A phenylalanine near the end of a helix is the most distinctive residue of this site, among arginines, glutamates and a short neighboring loop. The target is a type II toxin-antitoxin system RelE/ParE family toxin from Nisaea, and the binder is a nanobody, numbered sequentially along its chain. All structures are modelled, and every outcome reflects a computed interface rating rather than a measurement.

Target: MKWRLEIDARAAKELRTFPADIKARILRIGELLTEFGPENVGQPHVRHLKDKLWEIRASGRDGIGRALYFITEGRRIVILSVFIKKTRKAPDRETAKAIKRMLDHG

Starting nanobody: QVQLAESGGGLVQPGGSLRLSCSASGGTSGIIVMGWYRQAPGKQRELVASILNNPKGPTNYADSVKGRFTISRDNVEKRVYLEMNNLKPEDTAVYYCNAFSTVGDYWGQGTQVTVSS

The two are predicted to dock like this:
């Protein structure tokens, strides 16, 4: 049974502005989730944040890229928001954005 | 920072076997997954097989090679093997070792596999 990786259109737009190395790493970790299943991909590459929300972490030359995602019906893994953060803690604003978008995907 | 060295390619008859080897040096930390990709002339590079760097070592294979190819890993040496059996002309390609880590995505130089009668 095959997992699918999807990206919210708004997150895709955000990702276009990322440094190429960080963007590639986010997408590659997303691919690992589909190749092996989310249960086989754990820390330090992904971590659970709250409820259904998870985080991909991707280090690059100019910072740490973060992609917030959730797992939903039909073996779908949906990237909801992406951001670059100089510190390790995810901003409350980005988490709230991801939760709003998650509701659009059901 | 990770250097990959491939070996084992060559010319073989249909139905034959080859074993590719890839060693990783430089960095011993942060490797998430190692695997093999291949690219035939005029085609996109495609995943052949991959193996996660965790204690269970789950594997993934392209449908076209399932049951014929086996990926395995030497945990101590950071070395990955691809055993290729029952080779077919459509397996002809340059095979690339890949290591994806927390800090980089690394590729070998490629090794040619040619399956020809």
């Amino acid at each position: 049974m095959k997992w699918r990786l999807e990206i919210d259109a708004r997150a895709a737009k955000e990702l276009r502005t990322f440094p190429a190395d960080i963007k590639a790493r986010i997408l590659r970790i997303g691919e690992l989730l589909t190749e092996f299943g989310p249960e086989n991909v754990g820390q330090p590459h992904v971590r659970h944040l709250k409820d259904k929300l998870w985080e991909i972490r991707a280090s690059g030359r100019d910072g740490i890229g973060r992609a917030l995602y959730f797992i939903t019906e039909g073996r779908r893994i949906v990237i909801l928001s992406v951001f670059i953060k100089k510190t390790r803690k995810a901003p409350d604003r980005e988490t709230a954005k991801a939760i709003k978008r998650m509701l659009d995907h059901g | 920072q990770v250097q990959l060295a491939e070996s084992g390619g060559g010319l073989v008859q249909p139905g034959g076997s080859l074993r590719l080897s890839c060693s990783a040096s430089g960095g011993t930390s942060g490797i998430i997954v190692m695997g093999w990709y291949r690219q035939a002339p005029g085609k996109q590079r495609e995943l052949v097989a991959s193996i996660l760097n965790n204690p269970k070592g789950p594997t993934n294979y392209a449908d076209s090679v399932k049951g014929r190819f086996t990926i395995s890993r030497d945990n101590v040496e950071k070395r990955v093997y691809l055993e290729m059996n029952n080779l077919k002309p459509e397996d002809t390609a340059v095979y690339y070792c890949n290591a994806f880590s927390t800090v980089g995505d690394y590729w070998g130089q490629g090794t040619q596999v040619t399956v020809s009668s």

Swaps are always in the binder, and each design is compared with the best so far, the incumbent.

## Design 1: I32Y

Ile32 in CDR1 rests against target His45. What does tyrosine do here?

Result: Predicted binding is improved, and this becomes the incumbent. Tyr32 contacts target Leu32, Val41, Pro44 and His45 and hydrogen-bonds to the Gly42 backbone. The larger ring probably fills space between helix and loop.

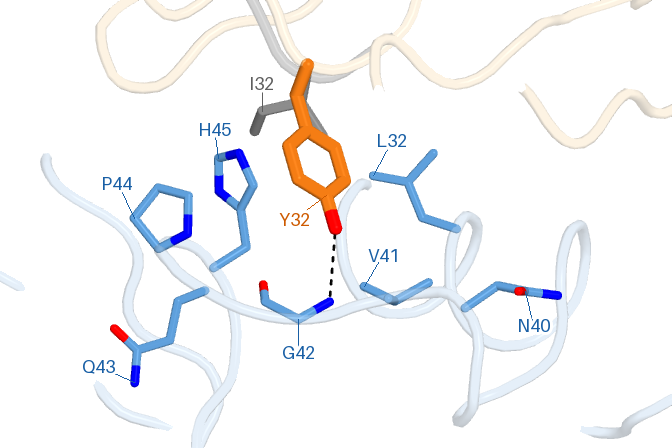
I32Y beside target Leu32, Val41, Gly42 and His45, with the old side chain gray, the new orange and the target blue. The close-ups each come from a single predicted structure, whose polar contacts are dashed; the text follows the consensus of the predictions, so the two can differ.

## Design 2: S50M

Ser50 in CDR2 hydrogen-bonds to target Glu35. How does methionine compare?

Result: The swap is computed to be very unfavorable, leaving no reliable pose. Methionine cannot replace the hydroxyl's bond, which may leave Glu35 unpartnered.

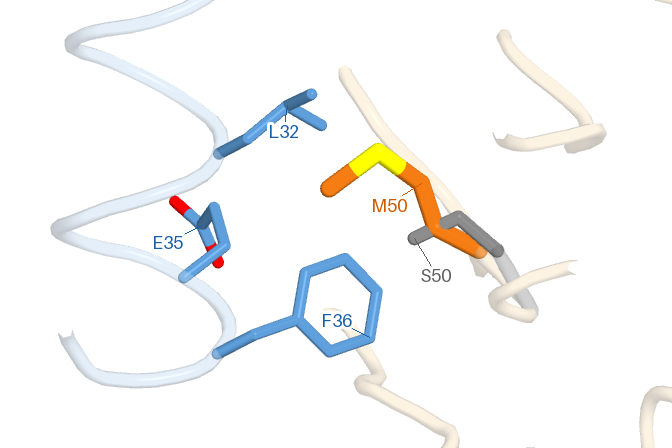
S50M with target Leu32, Glu35 and Phe36.

## Design 3: N54T/P58S

In CDR2, Asn54 grazes target Asn40, while Pro58 lies against Phe36 and Asn40. What follows from swapping both?

Result: A weaker binder is expected. Thr54 has no lasting contact and Ser58 only brushes proline's partners. Binder Lys56 gains a hydrogen bond to Asn40, apparently too little compensation.

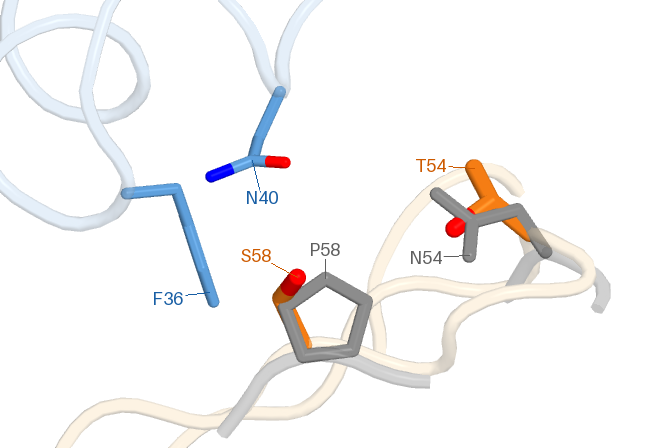
N54T/P58S with target Phe36 and Asn40.

## Design 4: N54T

What happens when only Asn54, lightly touching target Asn40, is swapped?

Result: Predicted binding is essentially unchanged, and the incumbent stays. Thr54 makes no stable contact, and Tyr32 leaves target Pro44. This points to P58S as the likelier cost in design 3.

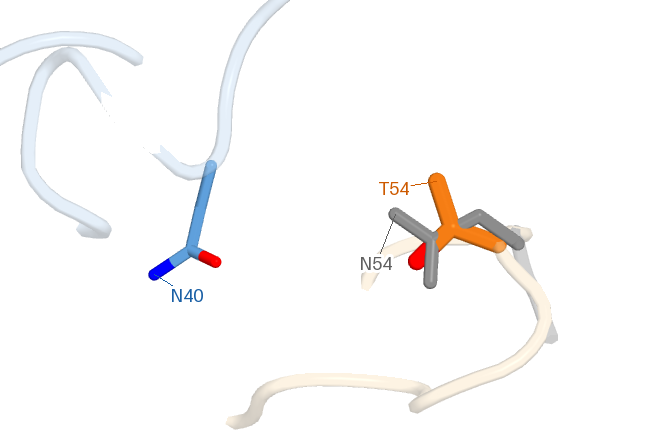
N54T with target Asn40.

## Design 5: T59S

Thr59 in CDR2 just reaches target Phe36. Does removing a methyl group matter?

Result: The design is far inferior by the score and has no dependable pose. So faint a contact does not explain this; threonine may help shape the binder's strand.

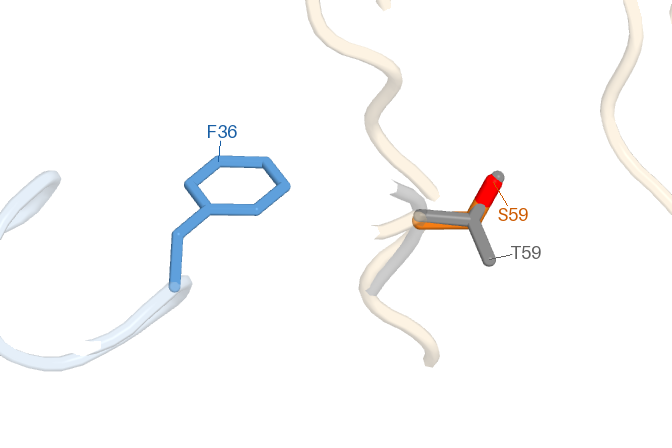
T59S laid onto the earlier pose, with target Phe36.

## Design 6: T59I/F100E

Thr59 skims target Phe36, and Phe100 in CDR3 contacts Arg25, Arg28, Ile29, Leu32 and His45. How do isoleucine and glutamate fare?

Result: Predicted binding is sharply reduced, with the placement uncertain. Glutamate might suit the arginines but probably cannot replace the ring's nonpolar packing. T59I may contribute too.

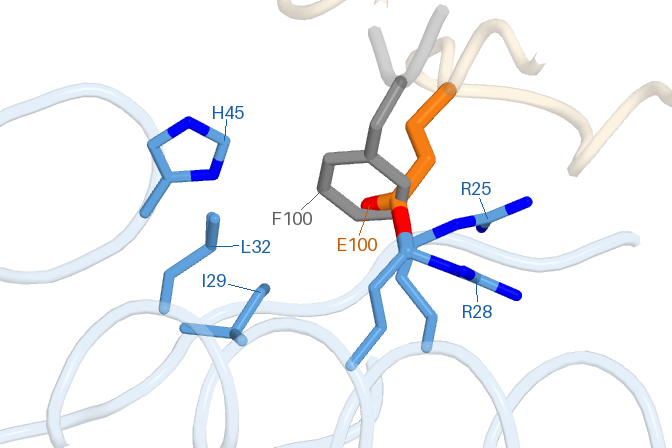
F100E with target Arg25, Arg28, Ile29, Leu32 and His45.

## Design 7: L52I/N54L

Leu52 in CDR2 meets target Phe36 and Asn40, and Asn54 grazes Asn40. What do isoleucine and leucine bring?

Result: The pair is computed to be unfavorable. Ile52 keeps only Phe36, and Leu54 finds no steady partner. Branching closer to the backbone may limit isoleucine's reach.

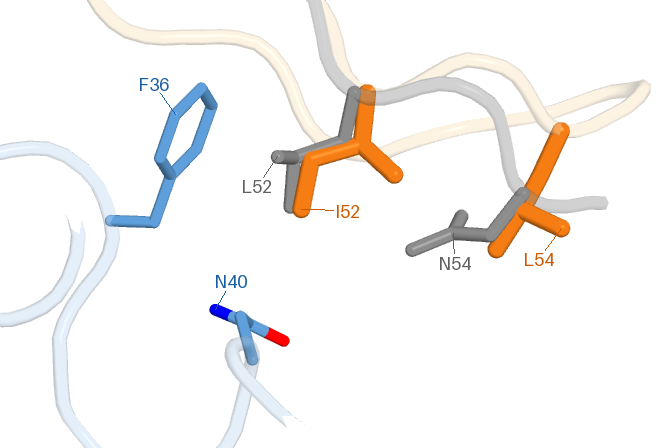
L52I/N54L with target Phe36 and Asn40.

## Design 8: S101T/T102D

Ser101 and Thr102 in CDR3 make backbone hydrogen bonds to target Arg25, and Thr102 also touches Pro44. What is the effect of threonine and aspartate?

Result: This is expected to be a stronger binder and is the new incumbent. Both backbone bonds persist, and binder Asp63 gains a salt bridge to target Lys2. Negative charge near Arg25 plausibly helps, though neither swap is isolated.

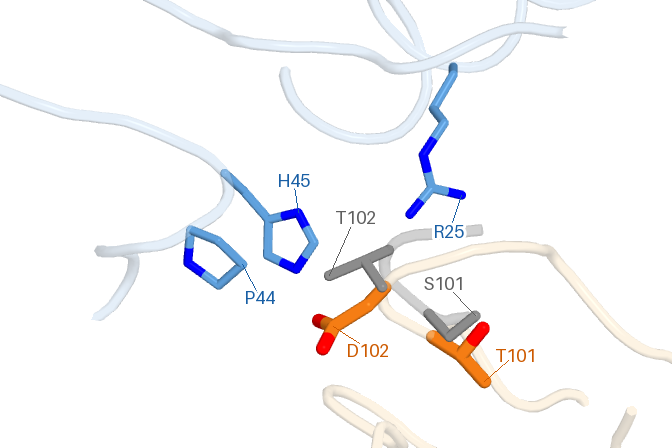
S101T/T102D with target Arg25, Pro44 and His45.

## Design 9: Y32I/V103S

Tyr32 engages target Leu32, His45 and the Gly42 backbone; Val103 in CDR3 brushes Arg25. How do two smaller residues compare?

Result: Predicted binding is reduced. Ile32 retains only His45, Ser103 still brushes Arg25, and binder Asn98 and Asp105 lose their bonds to target Arg28. Given design 1, the missing tyrosine is the likelier cause.

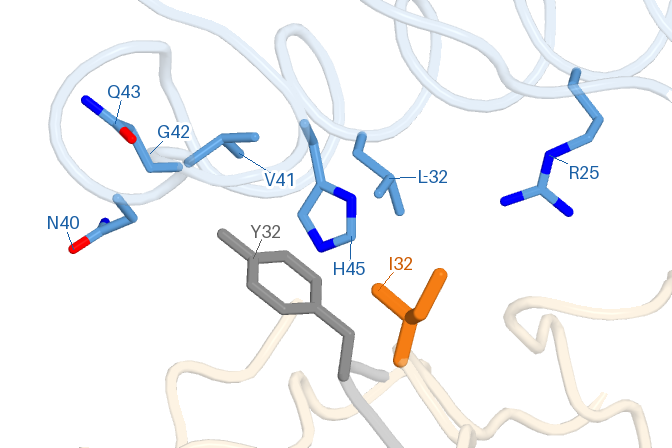
Y32I with target Leu32, Gly42 and His45.

## Design 10: L52R/V103T

Leu52 sits against target Phe36 and Asn40, while Val103 barely reaches Arg25. What happens with arginine and threonine?

Result: A much weaker binder is expected, and no convincing pose emerges. A long, charged side chain may fit poorly against Phe36, although V103T cannot be excluded.

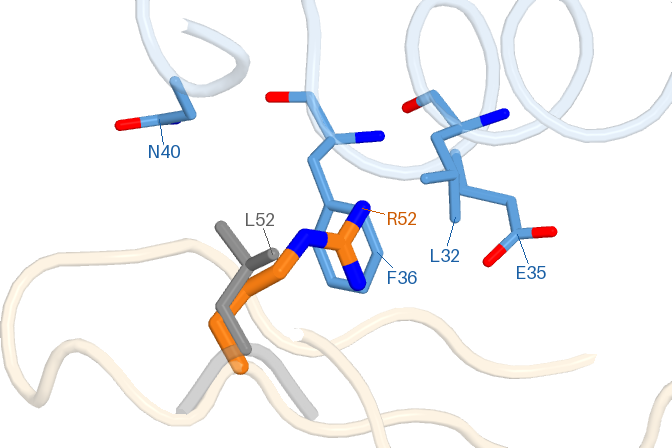
L52R laid onto the earlier pose, with target Leu32, Glu35, Phe36 and Asn40.

## Design 11: S50M/P58S

Ser50 bonds to target Glu35, and Pro58 now only skims Phe36 and Asn40. How do these swaps behave together?

Result: By the score the design is far inferior, lacking a trustworthy pose. As in design 2, Glu35 may be left without a partner.

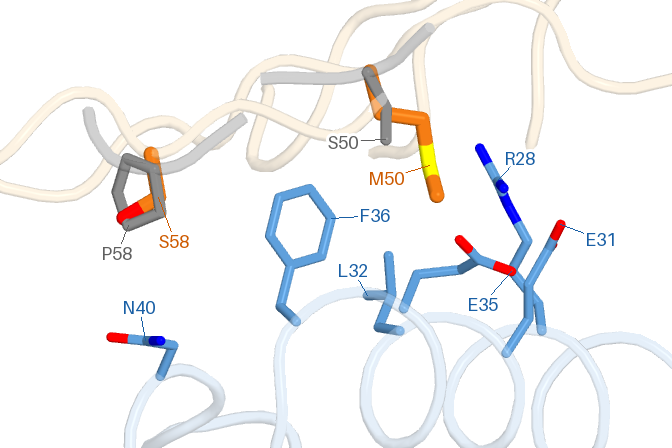
S50M/P58S with target Leu32, Glu35, Phe36 and Asn40.

## Design 12: S50V/D102N

Ser50 bonds to target Glu35, and the Asp102 backbone to Arg25. What do valine and asparagine change?

Result: Predicted binding is greatly reduced, and the pose is unresolved. The hydroxyl facing Glu35 and the charge near Arg25 both vanish; either could be responsible.

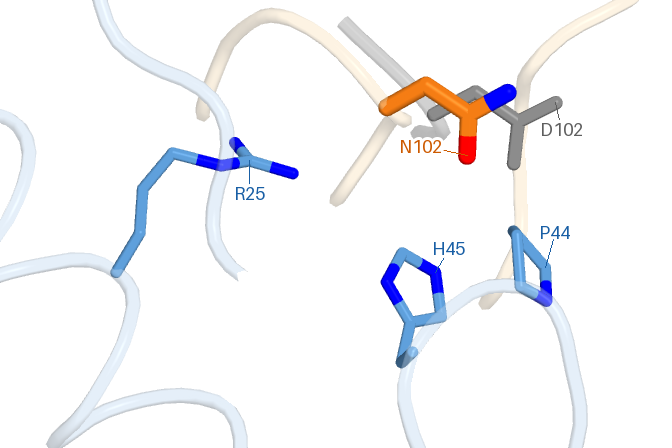
D102N with target Arg25, Pro44 and His45.

## Design 13: L52S/D105E

Leu52 contacts target Phe36 and Asn40, and Asp105 in CDR3 forms a salt bridge with Arg28. How do serine and glutamate fare?

Result: The combination is computed to be strongly unfavorable, with no reliable placement. Serine offers little nonpolar surface, and the longer acid may misalign the bridge.

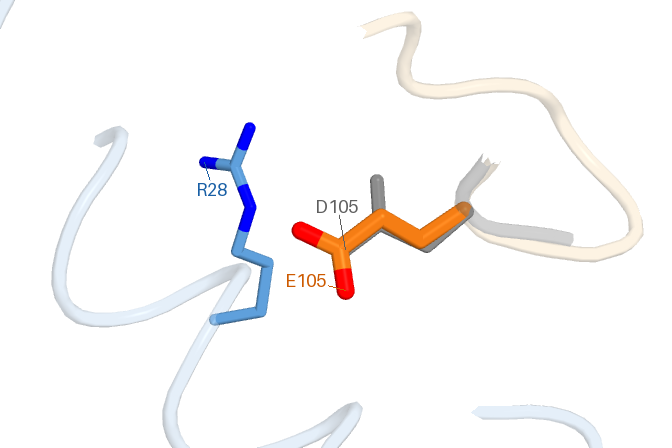
D105E laid onto the earlier pose, with target Arg28.

## Design 14: V33R/P58S

Val33 in CDR1 lies against target Leu32 and Phe36, while Pro58 grazes Phe36 and Asn40. What do arginine and serine do?

Result: The design is superior by the score and becomes the incumbent. Arg33 keeps valine's contacts and adds a salt bridge to target Glu35. The pose shifts: Ser58 hydrogen-bonds to the Asn40 backbone, and Tyr32 loses its Gly42 bond but reaches Ile29. Arginine seems well suited, with a nonpolar stem and charged tip, but the swaps share the credit.

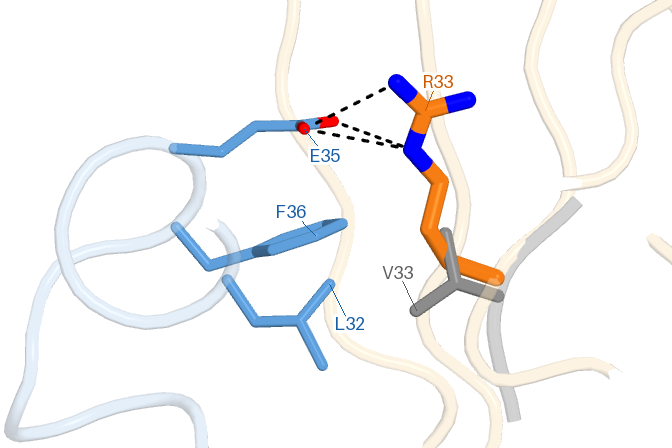
V33R with target Leu32, Glu35 and Phe36.

## Design 15: K56E/T101Y

Lys56 in CDR2 touches and hydrogen-bonds to target Asn40, and the Thr101 backbone now bonds to Arg28. What follows from glutamate and tyrosine?

Result: Predicted binding is heavily reduced, and the model cannot settle on a pose. Glu56 may be repelled by target Glu39, or Tyr101 may crowd the helix.

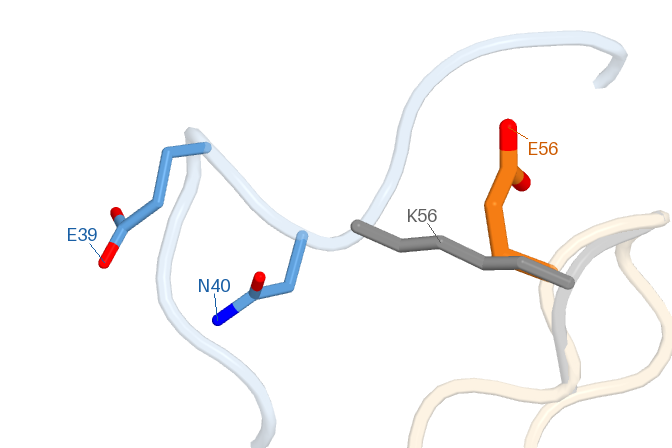
K56E laid onto the earlier pose, with target Glu39 and Asn40.

## Design 16: S50M/N54T

Ser50 still bonds to target Glu35, and Asn54 now bonds to the Asn40 and Val41 backbone. How do methionine and threonine compare here?

Result: A stronger binder is expected, and both swaps are kept. Met50 nestles against target Glu35 and Phe36, while Thr54 only skims Val41, Gln43, Pro44 and His45. Binder Lys56 and Asn60 gain hydrogen bonds to the backbone of target Glu39 and Glu35, respectively. Arg33 now partners Glu35, which may free position 50 for packing in the shifted pose, though N54T could also contribute.

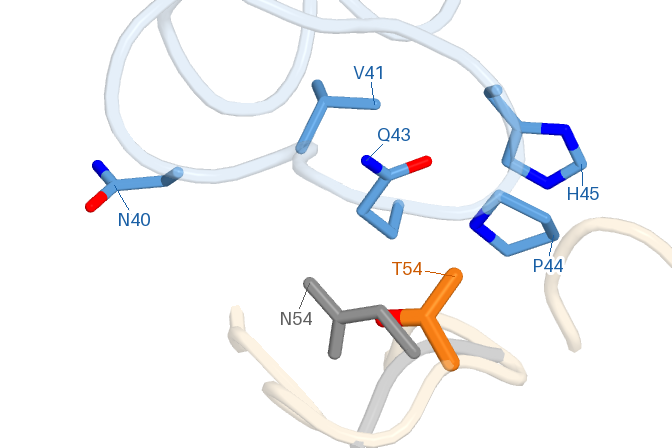
N54T with target Asn40, Val41, Gln43, Pro44 and His45.

## What the target wants

Design 16 is the best overall, far superior to the start by the score, with a confidently predicted interface. It carries I32Y/V33R/S50M/N54T/P58S/S101T/T102D.

Final nanobody: QVQLAESGGGLVQPGGSLRLSCSASGGTSGIYRMGWYRQAPGKQRELVAMILNTPKGSTNYADSVKGRFTISRDNVEKRVYLEMNNLKPEDTAVYYCNAFTDVGDYWGQGTQVTVSS

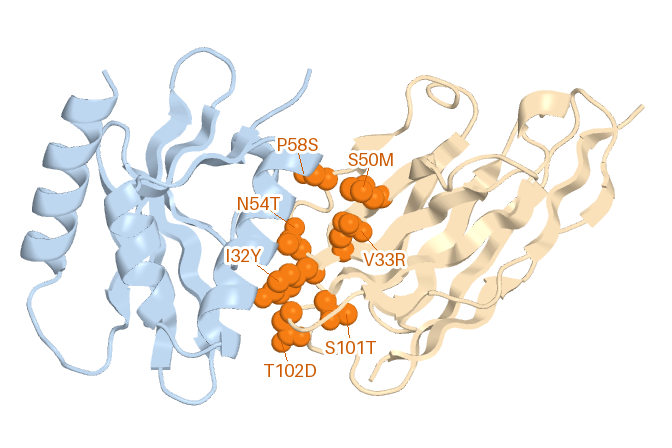
The final complex, target pale blue and binder pale orange, with side chains that differ from the start as orange spheres.

The predictions favor covering the target's nonpolar patch of Ile29, Leu32, Phe36 and Val41, using aromatic rings at binder positions 32 and 100 and leucine at 52. They also favor opposite charges around it: binder Arg33 for target Glu35, Asp102 for Arg25, and Asp105 for Arg28. Binder Lys56, Ser58 and Asn60 add hydrogen bonds to the target backbone.

They disfavor shrinking Tyr32, replacing Thr59, or removing Ser50 while Glu35 has no other partner. Polar residues at 52 and glutamate at 56 or 100 also look risky, though each appears only in a paired swap. Context matters: methionine at 50 is favored only in the design that also carries Arg33 and Thr54.